Researcher: The target is a glyoxalase from Actinomycetes: MSDVPPVPAGYPTISPGLAIAGAADAVEFYKRVLGATERMRVPGPDDTVMHCELLIGNSVLMLGDPAPDMAFRDPHSIGGTPVNLYVYLPDMDAAHAAALAGGATEISAPETQFYGDRTASFVDPWGHQWTVATHVEDIEPEEMQRRMDQLGS

The starting design is an 88-residue minibinder: GMTAEEIFEELKGYTANQQAYFLLKYYSEHEDIEVLREFLERAKKEKSPKEVRNYTKVIDAIEEMPDPGRLVRFIEPRYGPLLDQKRR

Predicted structure:
């Protein structure tokens, strides 16, 4: 009965699943920007992607083309997305620059935040929102509180 | 399982997306590649070249999958309800 692990090997507990109109091109963008490697792809009709899994660090990103006859809709078709994907990378500046070169729209320019992450944010060409980050400083809880208190001045 | 003729009839009325998902789901449940190849041979005679290319790509990808049942678990929330709607 319980010989099968409930979280299968090779998958983290959470794997975001993105609907992307033009998913094949987005895979190439994520390879360049996020250092993704493609683990598998199930083709859909007419050169669409039914399902694709990208490995990004210790995470899995799932994606596929939307199906107009099904309830799997991309950000452009619904007019936006409520999700921001926060991704830690070794060099967020290089990732952000590559995203903009690949047609992403900048939301926030690179900046080192008071909480120890260097971050930038963009909307990719398919309408998904990303924050790319590199952790640059471990901050003790008491110092974090001091920084937060100073923001209130 | 189903015969190749039963698969051919089942796909009538499905959209291209539903057809692709049905072929994946069928294989995940039955692992009968031979009946899918029989279906494909009939499709080559009766369906458009575009439809045949679509079926061929899906069936080829399915045959190479090490664990299609696991894959269906990730896809079914997006695609499964539409197939069930046709049964009502």
């Amino acid at each position: 009965m319980s010989d099968v692990p409930p979280v299968p090997a090779g998958y983290p507990t959470i794997s975001p699943g993105l609907a992307i109109a033009g998913a094949a091109d987005a895979v190439e963008f994520y390879k360049r920007v996020l250092g993704a490697t493609e683990r598998m792809r199930v083709p859909g009709p007419d050169d669409t992607v039914m399902h694709c899994e990208l490995l990004i660090g210790n995470s899995v990103l799932m994606l596929g083309d939307p199906a107009p006859d099904m309830a799997f809709r991309d950000p452009h078709s619904i007019g936006g997305t409520p999700v921001n994907l926060y991704v830690y990378l070794p060099d967020m500046d290089a990732a952000h620059a590559a995203a903009l070169a690949g047609g992403a729209t900048e939301i926030s320019a690179p900046e080192t935040q008071f909480y120890g992450d260097r971050t930038a944010s963009f909307v990719d060409p398919w309408g998904h929102q990303w924050t790319v980050a590199t952790h640059v400083e471990d901050i003790e809880p008491e110092e974090m509180q001091r920084r937060m208190d100073q923001l209130g001045s | 399982g189903m015969t190749a003729e039963e698969i051919f009839e089942e796909l009538k009325g499905y959209t291209a997306n539903q057809q692709a998902y049905f072929l994946l789901k069928y294989y995940s449940e039955h692992e009968d590649i031979e009946v899918l190849r029989e279906f494909l041979e009939r499709a080559k005679k009766e369906k458009s070249p575009k439809e045949v290319r679509n079926y061929t790509k899906v069936i080829d990808a399915i045959e190479e999958m090490p664990d299609p049942g696991r894959l269906v678990r990730f896809i079914e929330p997006r695609y499964g309800p539409l197939l069930d709607q046709k049964r009502r």

Where does it sit?

Modeller: It covers target strands carrying M40, R41, V42, P43, P45, M50, H51 and M62, and loops carrying P8, Y11, D46, D47 and A67 to F72. Binder helices 2 and 4 meet the area around P45, while helix 5 runs across H51. All structures and binding effects here come from computation, not experiment.

Researcher: What does T to K at position 15 do?

Modeller: Predicted binding is essentially unchanged. Neither side chain makes a lasting contact with the target from this binder loop. The parent sequence, meaning the best design so far, keeps T15.

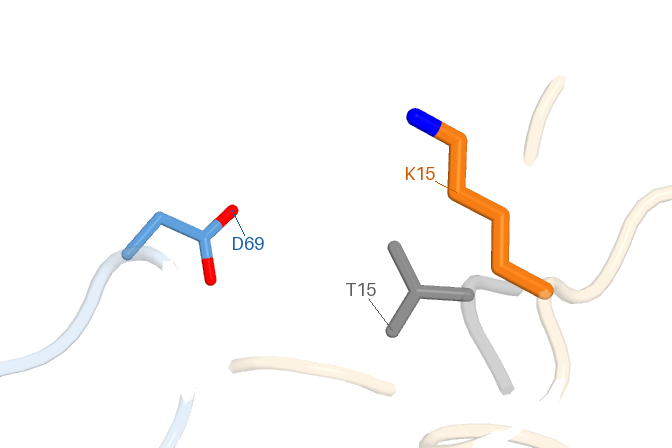
T to K at position 15 near target D69, with the old side chain gray, the new one orange and target residues blue. Dashes in these pictures mark polar contacts in a single prediction; only those that persist from model to model count as bonds in the text.

Researcher: And A to F at position 16?

Modeller: It is predicted to impair binding. Binder A16, in helix 2, rests against target P45, and with phenylalanine the binder cannot be placed reliably. The ring may be too bulky there. A16 stays.

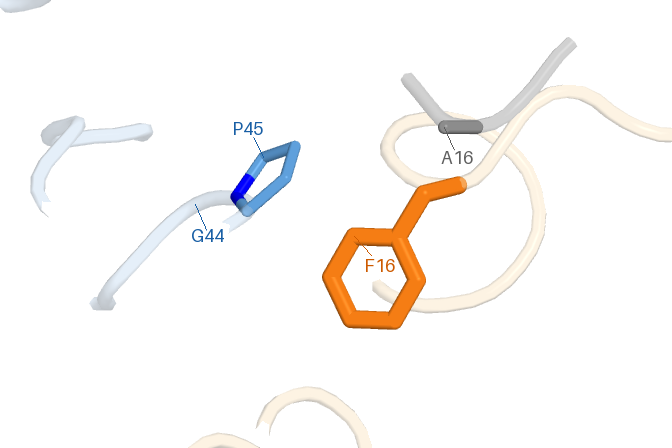
A to F at position 16, with target G44 and P45.

Researcher: What about A to S at position 61 with Y to A at position 79?

Modeller: The pair is about level by the score and is not kept. In helix 4, serine touches target P43 just as alanine does. In helix 5, Y79 lies against target M50 and A67, whereas A79 meets target M70. The large ring appears dispensable here.

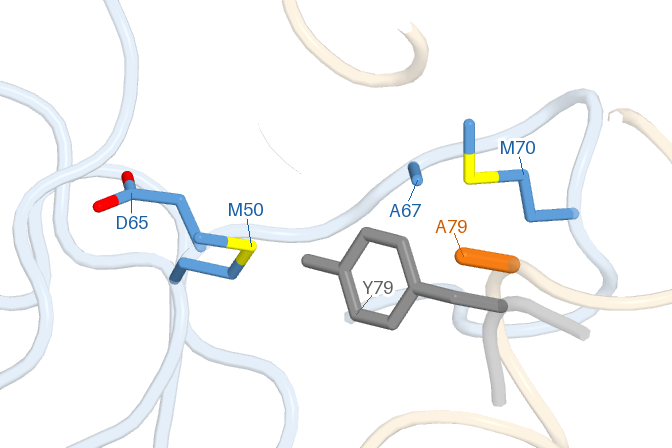
Y to A at position 79, with target M50, D65, A67 and M70.

Researcher: How do N to L at position 17 and R to W at position 70 fare?

Modeller: They bring a predicted gain, and both enter the parent sequence. In helix 2, L17 keeps asparagine's contact with target P45 and adds target M50, which binder I75 releases. Leucine plausibly suits these nonpolar neighbours better than an amide does. In helix 5, R70 touches target P8 and Y11, and W70 only P8. This step does not separate the two mutations.

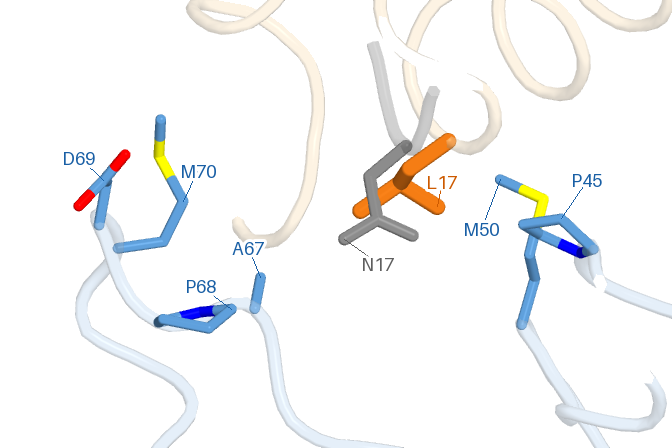
N to L at position 17, with target residues including P45, M50 and P68.

Researcher: Then P to I at position 68 with L to A at position 71?

Modeller: Together they are predicted to improve binding, and both carry forward. In helix 5, I68 reaches target V42, where proline has no stable contact. A71 keeps target H51 but gives up leucine's contacts with M40 and V42. Binder M65 moves from target V42 to M40, binder L17 reaches target P68, and binder W70 gains a hydrogen bond to target Y11, while binder R78 loses one to target H51. The nonpolar bulk may be better distributed, though neither mutation can take the credit alone.

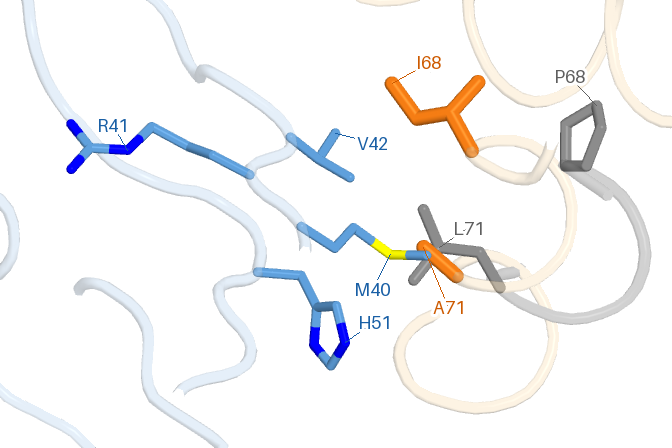
L to A at position 71 and P to I at position 68, with target M40, R41, V42 and H51.

Researcher: What happens with Y to F at position 79?

Modeller: There is no appreciable predicted change, so Y79 stays. Without its hydroxyl, the ring still meets target M50 but loses A67, which suggests that contact adds little.

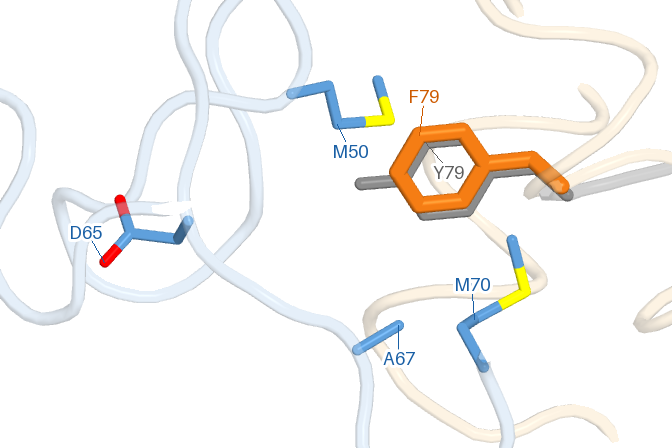
Y to F at position 79, with target M50, D65, A67 and M70.

Researcher: And I to T at position 68 with Y to R at position 79?

Modeller: That is a large predicted loss, and the parent sequence stands. T68 loses isoleucine's hold on target V42, and R79 only grazes target M70 instead of covering M50 and A67. The binder shifts, also losing contacts with target P68 and M40 and the hydrogen bond to Y11. Both mutations make nonpolar contacts more polar, and either could be responsible.

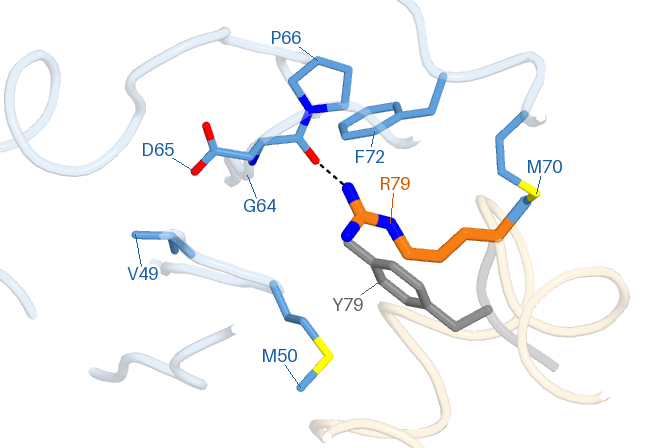
Y to R at position 79, with the old binder overlaid on the new pose and target residues including M50, D65 and M70.

Researcher: What of A to K at position 20 with A to M at position 71?

Modeller: This variant is far inferior by the score and is dropped. Binder A20, in helix 2, sits against target M50, and binder A71 against target H51. The variant has no dependable placement, so its contacts are unknown. A charge beside M50 or crowding near H51 could explain it, although the earlier leucine shows that position 71 can hold more than alanine in some settings.

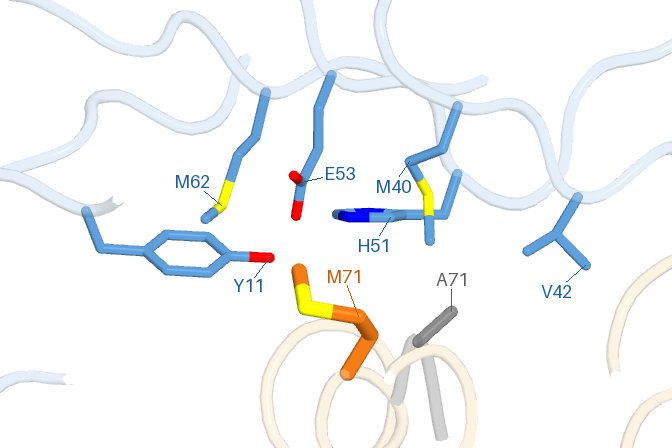
A to M at position 71, with target residues including M40, V42 and H51.

Researcher: How about N to Y at position 54?

Modeller: It is predicted to impair binding greatly. From helix 4, N54 touches target P45 and hydrogen-bonds to both the backbone and side chain of target D46. Tyrosine lies against target G44 and P45 but makes neither bond, and binder W70 also loses target Y11. A short amide seems to offer a geometry the ring cannot match, and N54 stays.

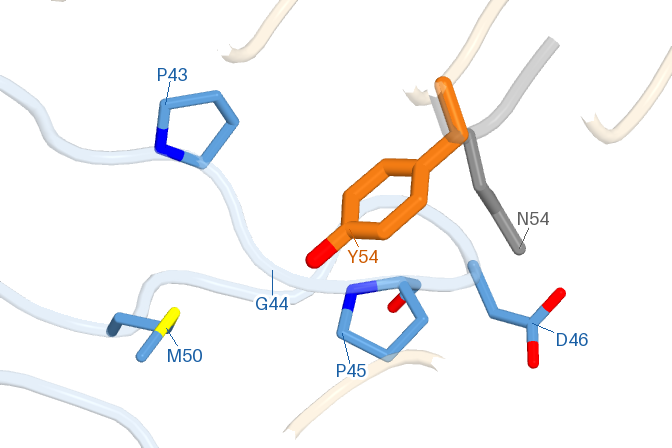
N to Y at position 54, with target P43, G44, P45, D46 and M50.

Researcher: And I to R at position 68 with F to L at position 74?

Modeller: The predicted loss is large, and neither is kept. R68 finds no lasting partner in place of target V42. In helix 5, L74 retains target H51 and M62 but lacks phenylalanine's reach to Y11. Binder A71 also leaves target H51, and binder M65 slips from target M40 to V42. Poorer nonpolar coverage is a likely cause, from either mutation or both.

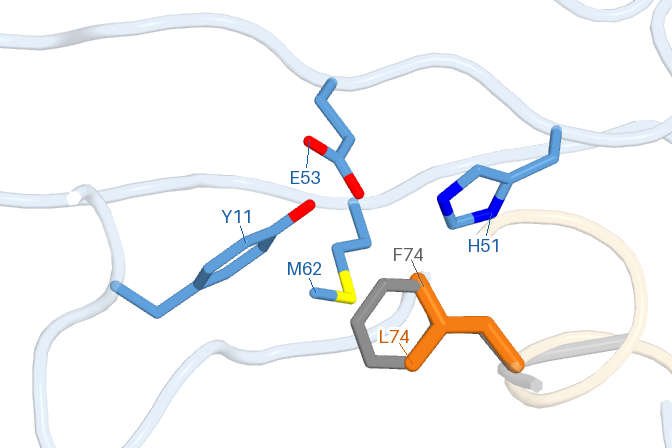
F to L at position 74, with target Y11, H51, E53 and M62.

Researcher: What does L to K at position 82 do?

Modeller: It is inferior by the score, so L82 remains. In this parent sequence the helix 5 leucine has no consistent target contact, and lysine merely brushes target D69. Elsewhere, binder L17, Y21 and W70 lose contacts while I75 and Y79 gain them. The local contacts do not explain the loss.

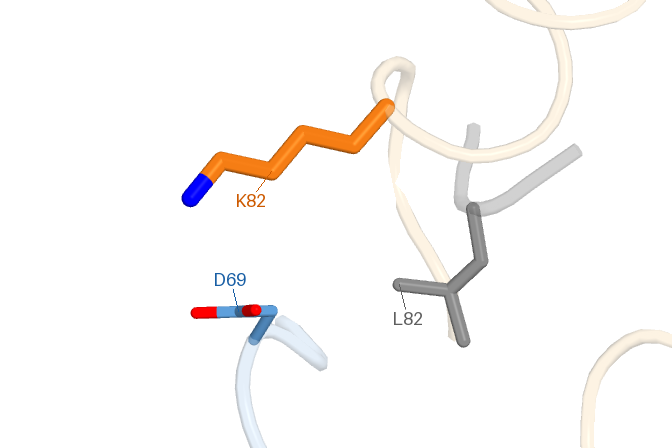
L to K at position 82 near target D69, with the old binder overlaid on the new pose.

Researcher: And M to Q at position 65?

Modeller: It is superior by the score and joins the parent sequence. Methionine in this binder loop leans on target M40 and R41, whereas glutamine hydrogen-bonds to the R41 backbone. An available backbone group on a strand is a natural partner for an amide, which may explain the gain. Binder I75 also regains target M50 as binder A20 leaves it.

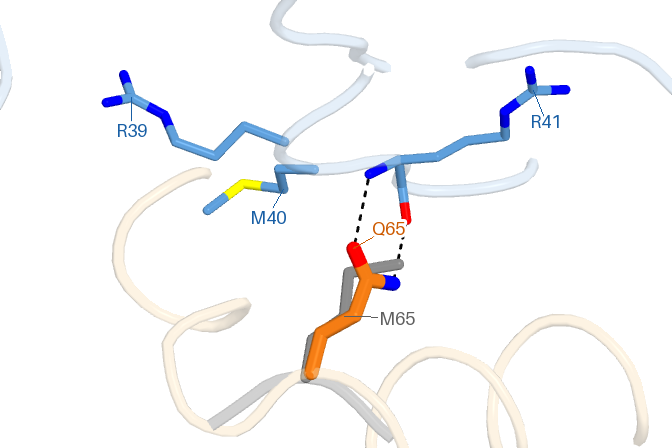
M to Q at position 65, with target R39, M40 and R41.

Researcher: What about W to A at position 70?

Modeller: Predicted binding is about the same, and W70 stays. Alanine gives up tryptophan's packing against target P8 and Y11 and its hydrogen bond to Y11, so these seem to matter little. That hints that L17 supplied the earlier paired gain, though the parent sequence has changed since.

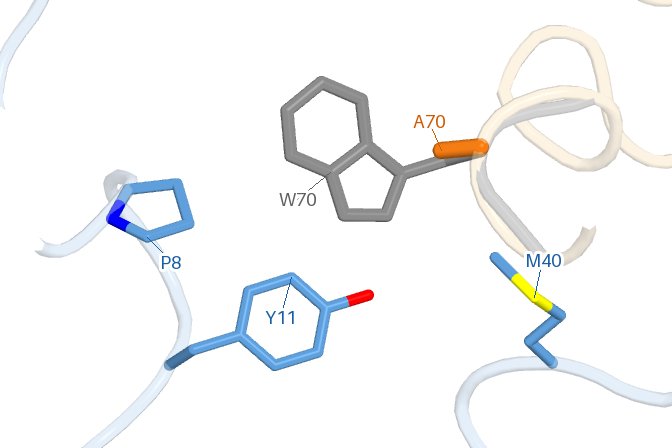
W to A at position 70, with target P8, Y11 and M40.

Researcher: How does A to D at position 16 fare?

Modeller: It roughly ties by the score and is not adopted. Aspartate keeps alanine's contact with target P45 but puts a negative charge near target D46, and binder N54 loses its bond to that side chain. Compared with phenylalanine, this suggests size matters more than charge at position 16. N54 keeps its backbone bond, which may be the more important one.

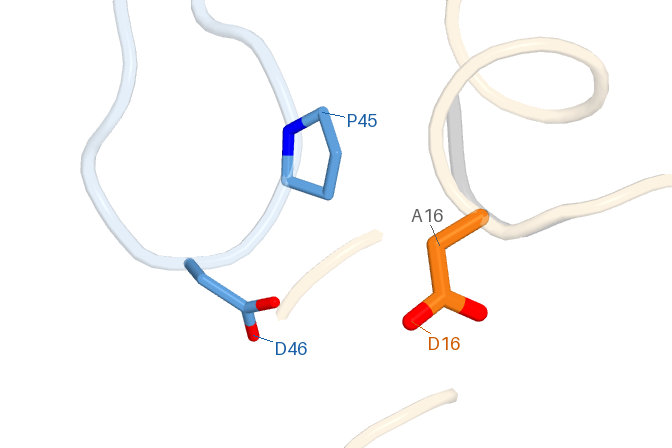
A to D at position 16, with target P45 and D46.

Researcher: And V to M at position 58 with W to I at position 70?

Modeller: This step gives a predicted loss and is set aside. In helix 4, V58 skims target P43, and methionine adds only glancing contacts with V42 and M50. I70 trades tryptophan's contacts for a faint touch on target Y11. Binder Y21 and I75 leave target M50 as binder A20 returns to it, and binder N54 loses its bond to the target D46 side chain. Since alanine is tolerated at position 70, M58 is the likelier cause, but it is not tested alone.

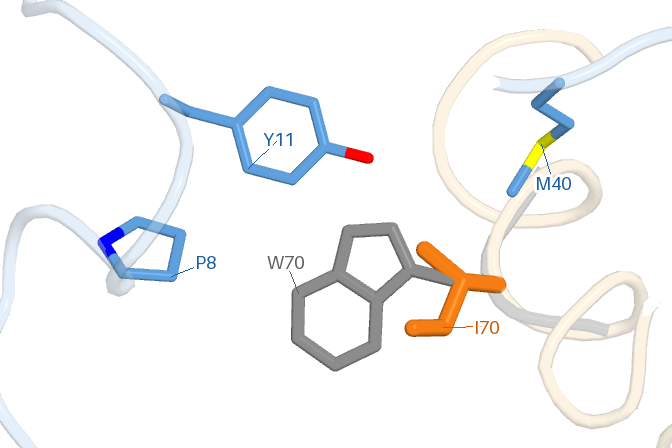
W to I at position 70, with target P8, Y11 and M40.

Researcher: Which design ranks highest overall?

Modeller: The one carrying L17, Q65, I68, W70 and A71, far superior to the start by the score and with a confidently predicted interface: GMTAEEIFEELKGYTALQQAYFLLKYYSEHEDIEVLREFLERAKKEKSPKEVRNYTKVIDAIEEQPDIGWAVRFIEPRYGPLLDQKRR

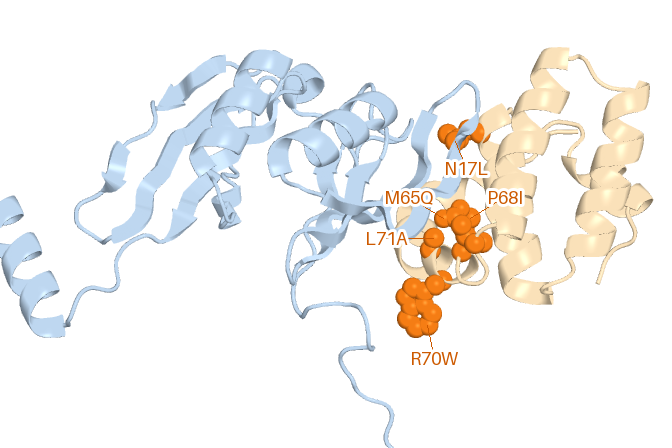
The whole final complex, with the target pale blue, the binder pale orange and side chains that differ from the start as orange spheres.

Researcher: What does this target want from a binder?

Modeller: The predictions favor nonpolar packing flanked by hydrogen bonds to the target backbone. Single mutations support amides at binder positions 54 and 65, facing target D46 and R41. Paired mutations suggest leucine at 17 against target P45 and M50, isoleucine at 68 with alanine at 71 over target V42 and H51, and phenylalanine at 74 reaching target Y11. Binder K50 and K57 form salt bridges with target D46 and D47, though no step tests them.

Binder positions 70 and 79 appear to tolerate losing their rings. The predictions disfavor an aromatic ring at 16 or 54 and lysine at 82. Less certainly, because these mutations come in pairs, they disfavor polar or charged residues at 68, positive charge at 20 or 79, and methionine at 58 or 71.